Client: What residue stands out at this site?

Consultant: A methionine on a target helix, with a histidine one turn before it and arginines farther along. The target is a putative Se/S carrier protein-like domain-containing protein from Bacillota. All structures and outcomes here are computed, not measured.

Client: The target sequence is: MADPMPVTDYYVLFFSHTSGMALYEFVRQRGIRVRISPAPRAATSCCGMSLLVEQRELEAVKACIEVSGIEIDKIVLLPRQIDPMRHKFC

The starting design, a 71-residue minibinder, is: HNKLIKFLIKKFKKLAKYAEDLEELDSLYIFIQFEIEKEKEKGMSQKEIDKYEKTLKKLYYKRKEYLEKQQ

A model of the two together, with the target as the first chain:
């Protein structure tokens, strides 16, 4: 990581708001810190919700996905957004 | 009457308790505001927008006041 801010974020993407909210609730019940975020427009076909996951929580979130059986679209890696309203919308 | 926005506001009411600081609460709030803006682009009336924003804002400030008192 050569950047002065080596923070990268993972986005868990969903096909539906229902599954996104369900996974958010599931991980938060277990004390795992995630944030709800608008999905990058280019990264989603039908659902505008994502979970923003820092790298240190990624393995715990993956375990929650497996245990819960909640369907996700995919997990993508993006640099930390400076202005999410300006920079992540297509 | 927008079913998606009603669903999201209902979920805000249930899930705001998991936001343990203002940054987490704000992220959930901003997401729902973003979804309202998308529905405006699809033709949701300003009257409906005002109604949903009023309801959302009431729920948001109730949780925000709680968090500010918890320090």
């Amino acid at each position: 990581m050569a950047d002065p801010m080596p923070v990268t974020d993972y986005y868990v993407l969903f096909f539906s708001h229902t599954s996104g909210m369900a996974l958010y609730e599931f991980v938060r019940q277990r004390g795992i810190r995630v944030r709800i975020s608008p999905a990058p427009r280019a990264a989603t076909s039908c659902c505008g919700m994502s979970l923003l996951v820092e790298q240190r929580e990624l393995e715990a979130v993956k375990a929650c996905i497996e245990v819960s059986g909640i369907e996700i679209d995919k997990i993508v890696l993006l640099p930390r957004q400076i202005d999410p309203m300006r920079h992540k919308f297509c | 009457h927008n079913k998606l926005i009603k669903f999201l506001i209902k979920k805000f009411k249930k899930l705001a308790k998991y936001a343990e600081d203002l940054e987490e609460l704000d992220s959930l709030y901003i997401f729902i505001q973003f979804e309202i803006e998308k529905e405006k682009e699809k033709g949701m009336s300003q009257k409906e927008i005002d109604k949903y924003e009023k309801t959302l804002k009431k729920l948001y400030y109730k949780r925000k006041e709680y968090l500010e008192k918890q320090q």

How do they meet?

Consultant: The binder's first helix lies along target H17, that methionine M21, Y24 and E25. Acidic residues in the following loop and second helix pair with target R28, R33 and R35, while binder F31 nestles among target H17, M21, I36, P38, G48 and M49. Each round alters the best binder so far, the template.

Client: The first round is L28F. Binder L28 only grazes target M21 and I36. What happens?

Consultant: Predicted binding is improved, and this becomes the template. The phenylalanine rests against both residues, probably filling hydrophobic space that leucine leaves open.

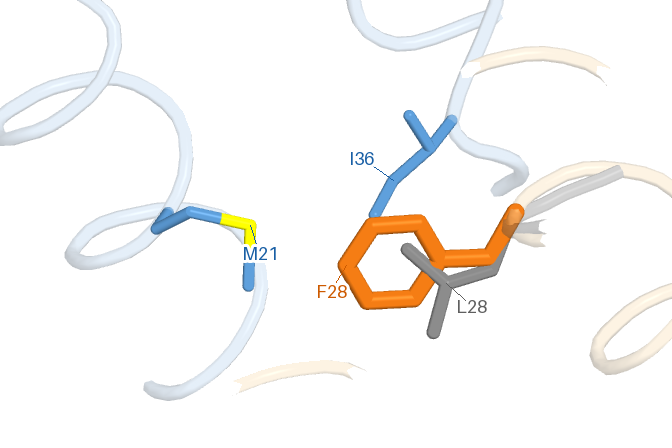
L28F beside target M21 and I36, with the old side chain gray, the new one orange and target residues blue. These views use one predicted model apiece and draw its polar contacts as dashes; a bond that most other predictions lack is treated as absent in the text.

Client: Next are L4R, E35A and K38L. L4 leans on target H17, E35 brushes target H17 and G48, and K38 brushes target C47 and G48.

Consultant: These are predicted to weaken binding. The binder repositions, and its F7 leaves target H17 and M21. R4 only skims target T18, A35 skims H17, and L38 has no lasting partner. Lost hydrophobic cover may be the cost, though no substitution is isolated.

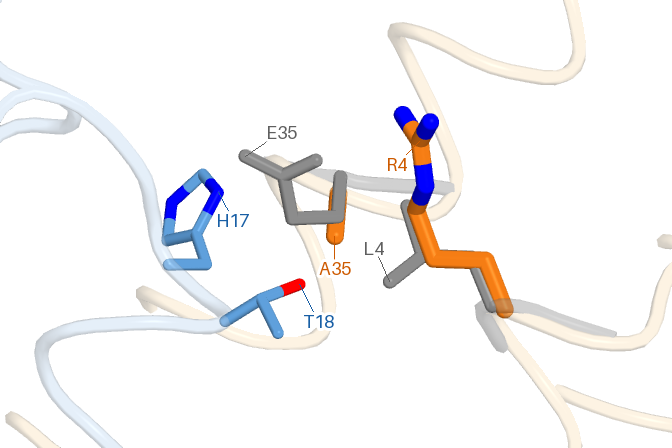
L4R and E35A near target H17 and T18, with the old binder overlaid on the new pose.

Client: What about L8N, E24K and F28H? L8 touches target H17, E24 bonds to target Y24 and R28, and F28 covers target M21 and I36.

Consultant: Predicted binding is greatly reduced, with no reliable placement of the binder. Plausibly, lysine repels the target's arginines while the other substitutions make hydrophobic contacts polar.

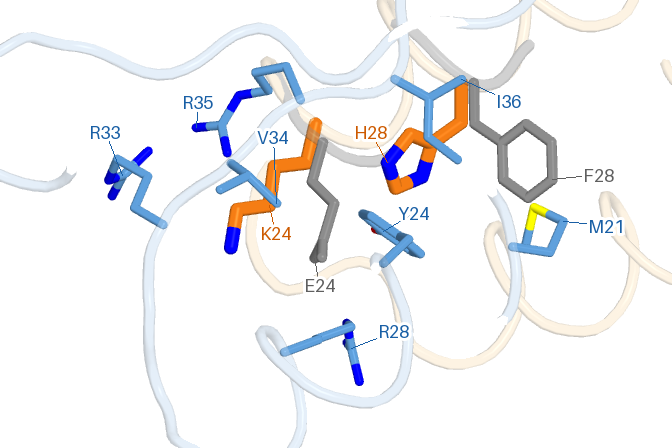
E24K and F28H overlaid on the earlier pose, near target M21, Y24, R28, R33 and I36.

Client: And L4F, E23A and F31Y? L4 meets target H17, E23 pairs with target R33 and R35, and F31 occupies its pocket around target I36 and P38.

Consultant: The set is predicted to impair binding. F4 keeps its contact, but A23 cannot form salt bridges, and Y31 gives up target H17 and G48 while gaining S37. Either the missing charge or a hydroxyl in a largely nonpolar pocket could be responsible.

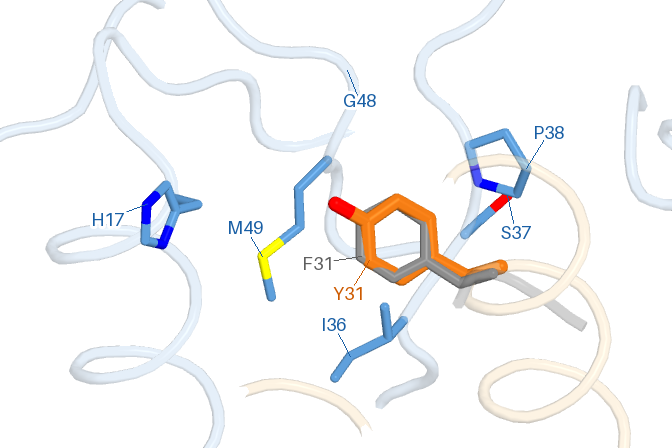
F31Y among target H17, I36, S37, P38, G48 and M49.

Client: Now K11Q, E23D and F31N. K11 touches target M21 and pairs with E25, E23 pairs with the target's arginines, and F31 fills the pocket.

Consultant: Predicted binding is sharply reduced, and the binder sits differently. Q11 keeps target M21 without the salt bridge, the shorter D23 hardly reaches target R35, and N31 retains only target M49. The vacated pocket is a likely contributor.

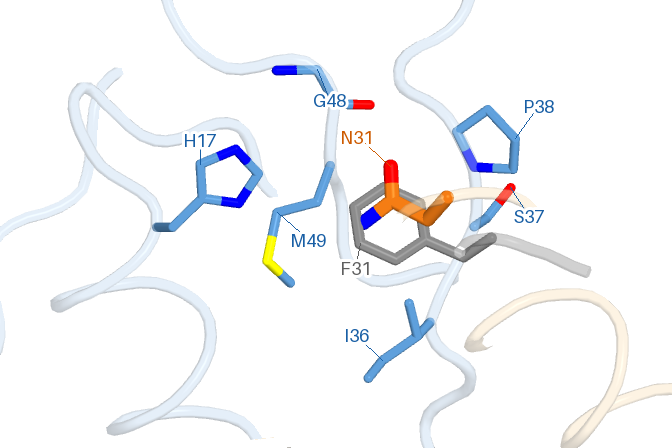
F31N with target H17, I36, S37, P38, G48 and M49.

Client: What does Y18Q do? Binder Y18 has a backbone hydrogen bond with target R28.

Consultant: Predicted binding is unchanged, so the template stays. Glutamine makes only glancing contact with R28, suggesting that the tyrosine and its bond add little here.

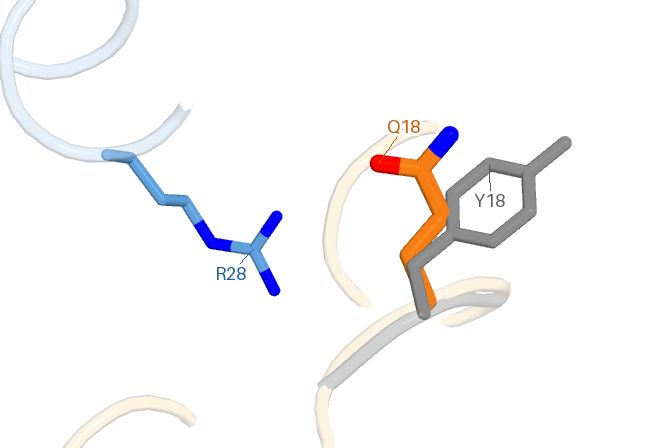
Y18Q beside target R28.

Client: Then K11Q, Y18F and I30H. K11 contacts target M21 and E25, Y18 bonds to target R28, and I30 grazes target R86.

Consultant: Together they are predicted to strengthen binding, and all three enter the template. The binder resettles with F18 against target Y24, R28 and Q29, keeping the backbone bond, and its E20 gains salt bridges to target R28 and R33. Q11 still touches target M21, while H30 has no regular partner. The closer fit around R28 may explain the gain, but no single substitution can claim it.

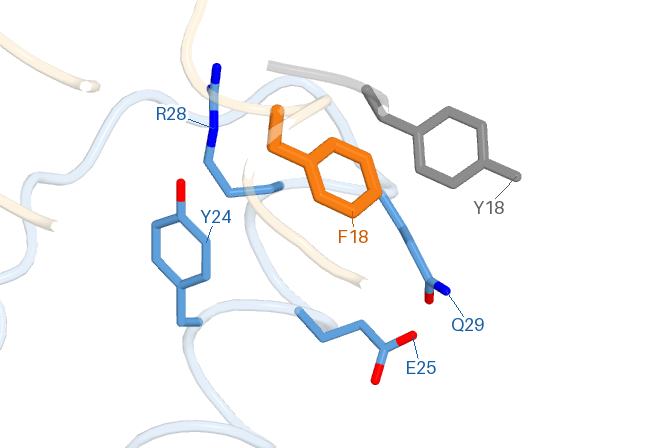
Y18F near target Y24, E25, R28 and Q29, with the old binder overlaid on the new pose.

Client: How about E23D, F31Y and E35F? E23 pairs with target R35, F31 sits in its pocket, and E35 skims target H17 and G48.

Consultant: Predicted binding is reduced. F35 lies against target H17 and Y31 hydrogen-bonds to it, but Y31 loses target P38 and G48. D23 drops its salt bridge, and binder S27 loses a hydrogen bond to the backbone of target I36. The new contacts apparently cannot repay those losses.

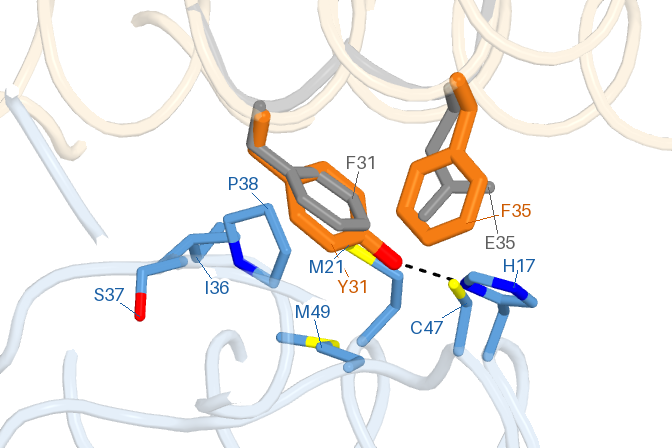
F31Y and E35F near target H17, M21, I36, P38 and M49.

Client: Take F7M, E24D and F28V. F7 spans target H17, T18 and M21, E24 pairs with target R28 and R33, and F28 covers target M21 and I36.

Consultant: They are predicted to weaken binding severely. M7 keeps only M21, and V28 scarcely reaches target Y24 and I36. D24 holds both salt bridges and adds one to target R35, so losing the two rings seems the likelier cause.

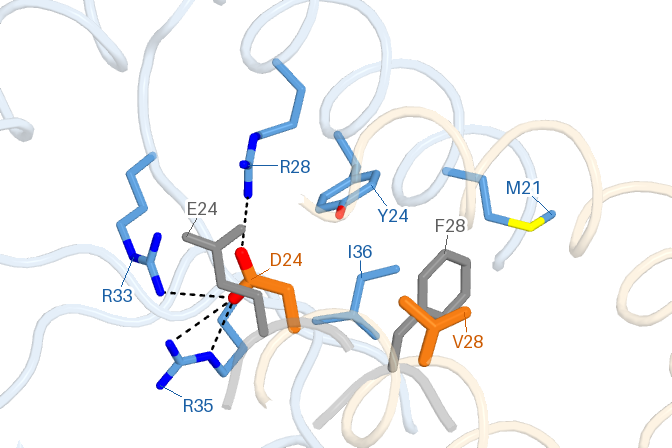
E24D and F28V with target M21, Y24, R28, R33, R35 and I36.

Client: What of S27T? Binder S27 lies against target R35 and hydrogen-bonds to the backbone of target I36.

Consultant: Predicted binding is greatly reduced. Threonine touches I36 but loses the bond, the binder moves, and its salt bridges to the arginines are reshuffled. The extra methyl group probably has no room so close to the target's strand.

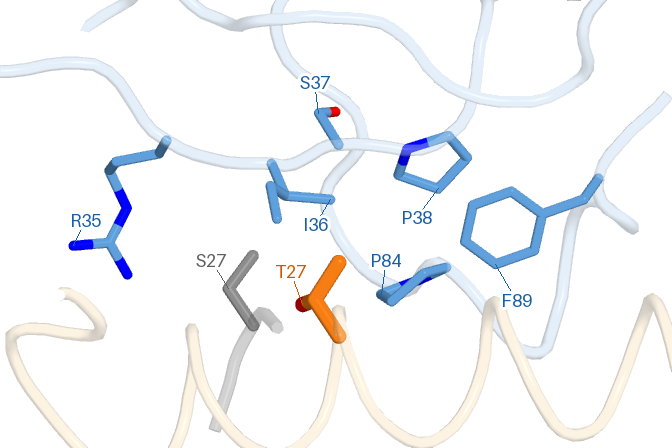
S27T near target R35, I36, S37 and P38.

Client: And K6D, where the binder's lysine has no consistent contact with the target?

Consultant: Predicted binding is unchanged. Aspartate finds no partner either, so the charge reversal is presumably too remote to matter. The template keeps K6.

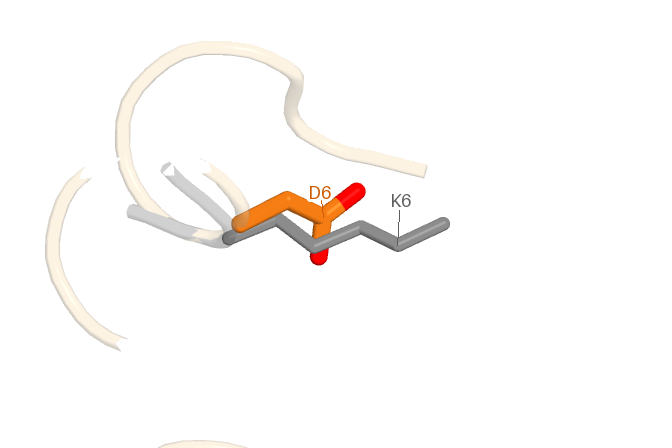
K6D, with no target residue close enough to draw.

Client: Next come Q11V, L15Y and F28V. All three original residues touch target M21; L15 also meets target Y24 and E25, and F28 meets target I36.

Consultant: This combination is predicted to impair binding heavily. V11 stays on M21 and Y15 gains a hydrogen bond to E25, but both Y15 and V28 lose M21. Binder S27 also loses its bond. Uncovering the methionine may outweigh the polar gain.

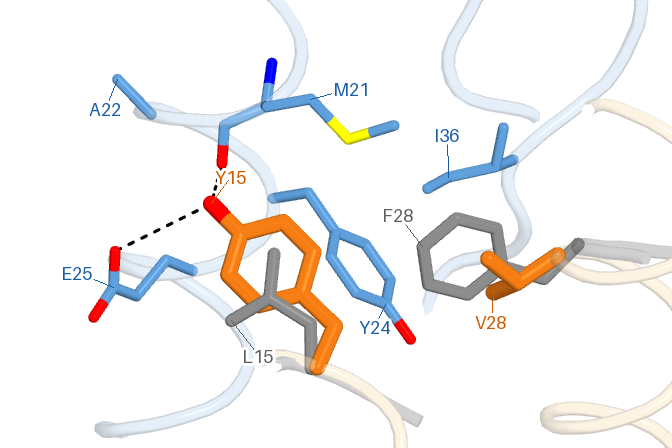
L15Y and F28V around target M21, Y24, E25 and I36.

Client: What about Q11F, E24Y and S27A? Q11 touches target M21, E24 pairs with target R28 and R33, and S27 bonds to target I36.

Consultant: Predicted binding is drastically reduced, and no trustworthy complex emerges. Tyrosine lacks the charge and alanine the hydroxyl, so two polar anchors probably go at once, though the bulk of F11 could also contribute.

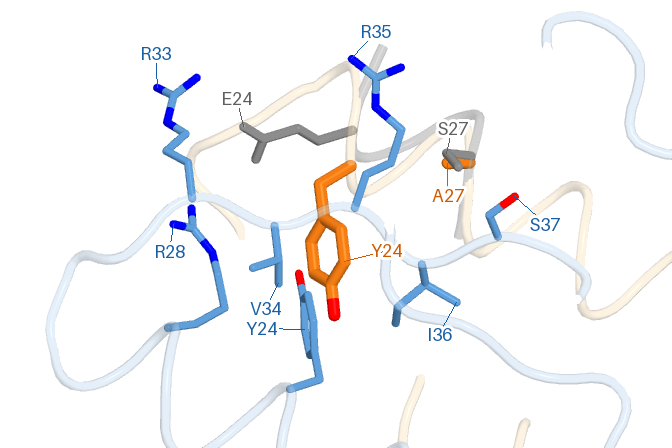
E24Y and S27A overlaid on the earlier pose, near target Y24, R28, R33, R35 and I36.

Client: And F34E? Binder F34 rests on target P38 and H87.

Consultant: Predicted binding is essentially unchanged, and the template stands. E34 only brushes P38, while binder E35 gains a hydrogen bond to target H17. Either that compensates or the ring at this edge contributes little.

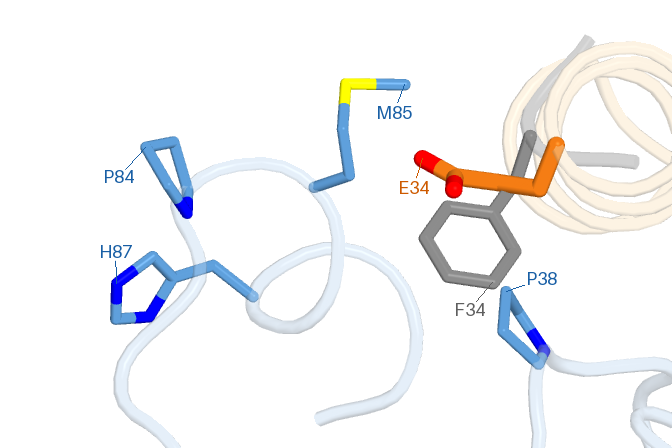
F34E near target P38, P84, M85 and H87.

Client: How does Q33L fare? Binder Q33 makes no lasting target contact.

Consultant: It leaves predicted binding unchanged and is not kept. Leucine also stays clear of the target, so its hydrophobicity presumably has nothing to act on.

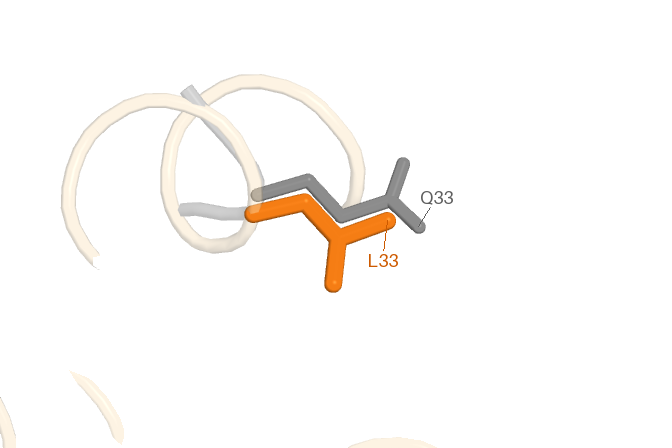
Q33L, with no target residue near enough to show.

Client: Consider F18Y, E20Y and F31N. F18 contacts target Y24, R28 and Q29, E20 pairs with target R28 and R33, and F31 fills the pocket.

Consultant: These are predicted to weaken binding substantially. Y18 preserves its contacts, but Y20 merely lies against R28, without salt bridges. N31 keeps only target I36 and M49, and binder S27 loses its bond. Lost charge pairing and an underfilled pocket are both plausible causes.

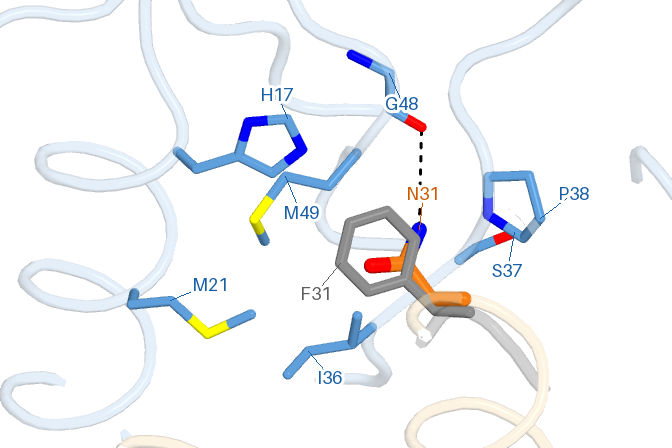
F31N among target H17, M21, I36, P38, G48 and M49.

Client: And F18Y, E24V and F28Y? F18 and E24 both engage target R28, E24 also pairs with target R33, and F28 covers target M21 and I36.

Consultant: Predicted binding is severely reduced, and the binder's position is too uncertain to read contacts. Tyrosine at 18 is accommodated in earlier templates, so suspicion falls on the lost acid and the hydroxyl at the hydrophobic position 28.

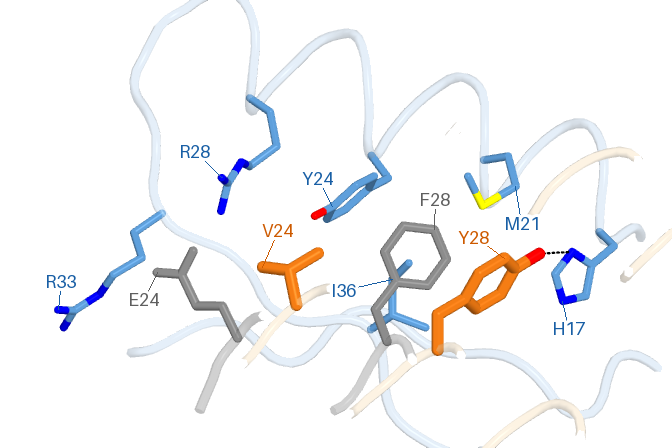
F28Y and E24V near target M21, Y24, R28, R33 and I36.

Client: What do L4Y, F28I and F34Y do? L4 touches target H17, F28 target M21 and I36, and F34 target P38 and H87.

Consultant: They are predicted to impair binding. The binder shifts, with Y4 hydrogen-bonding to target T18, Y34 moving onto target H17, and I28 keeping only I36. Binder F7 loses its target contacts. Again, poorer coverage of M21 is a likely factor.

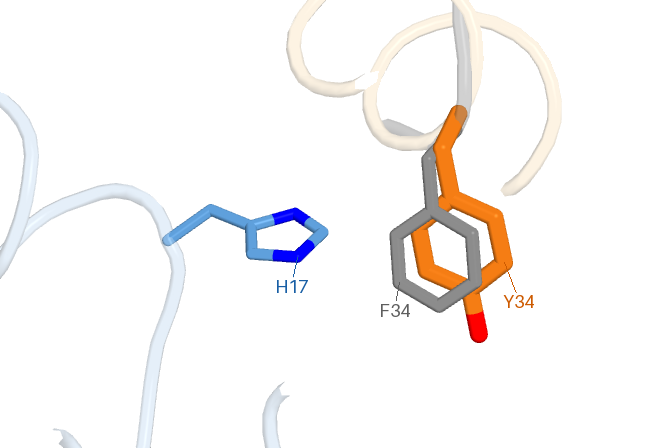
F34Y beside target H17, with the old binder overlaid on the new pose.

Client: Which design is best overall?

Consultant: The template carrying L28F, K11Q, Y18F and I30H. Its predicted binding is improved over the start, and its interface is modelled with confidence.

Its sequence is: HNKLIKFLIKQFKKLAKFAEDLEELDSFYHFIQFEIEKEKEKGMSQKEIDKYEKTLKKLYYKRKEYLEKQQ

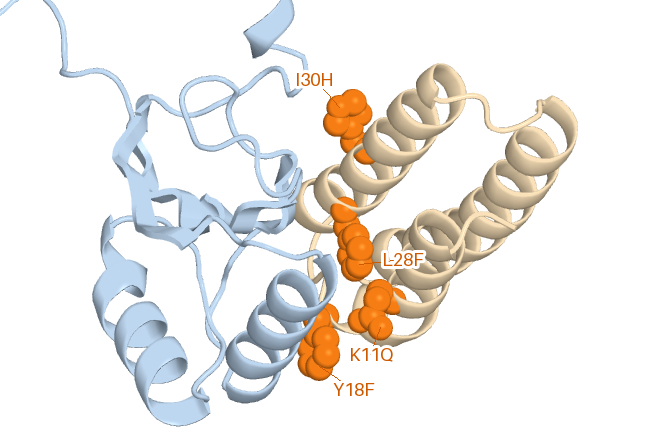
The final complex, with the target pale blue, the binder pale orange and side chains that differ from the start as orange spheres.

Client: So what does this target want from a binder?

Consultant: The predictions favor hydrophobic cover over target H17, M21 and I36, supplied by binder F7, L15, F28 and F31. Phenylalanine at 28 has the clearest support, since it is predicted to improve binding alone. Every variant with a smaller or more polar residue at 28 or 31 fares worse, although always alongside other substitutions.

They also favor acids at binder positions 20, 23 and 24, facing target R28, R33 and R35, and a small serine at 27 to bond with the target's backbone. Binder positions 6, 33 and 34 tolerate the substitutions tried, and 18 accepts glutamine in the earlier template, though the best design has phenylalanine there. On these predictions, avoid threonine at 27, removing the acids, and trading hydrophobic contact with the target's methionine for a hydrogen bond.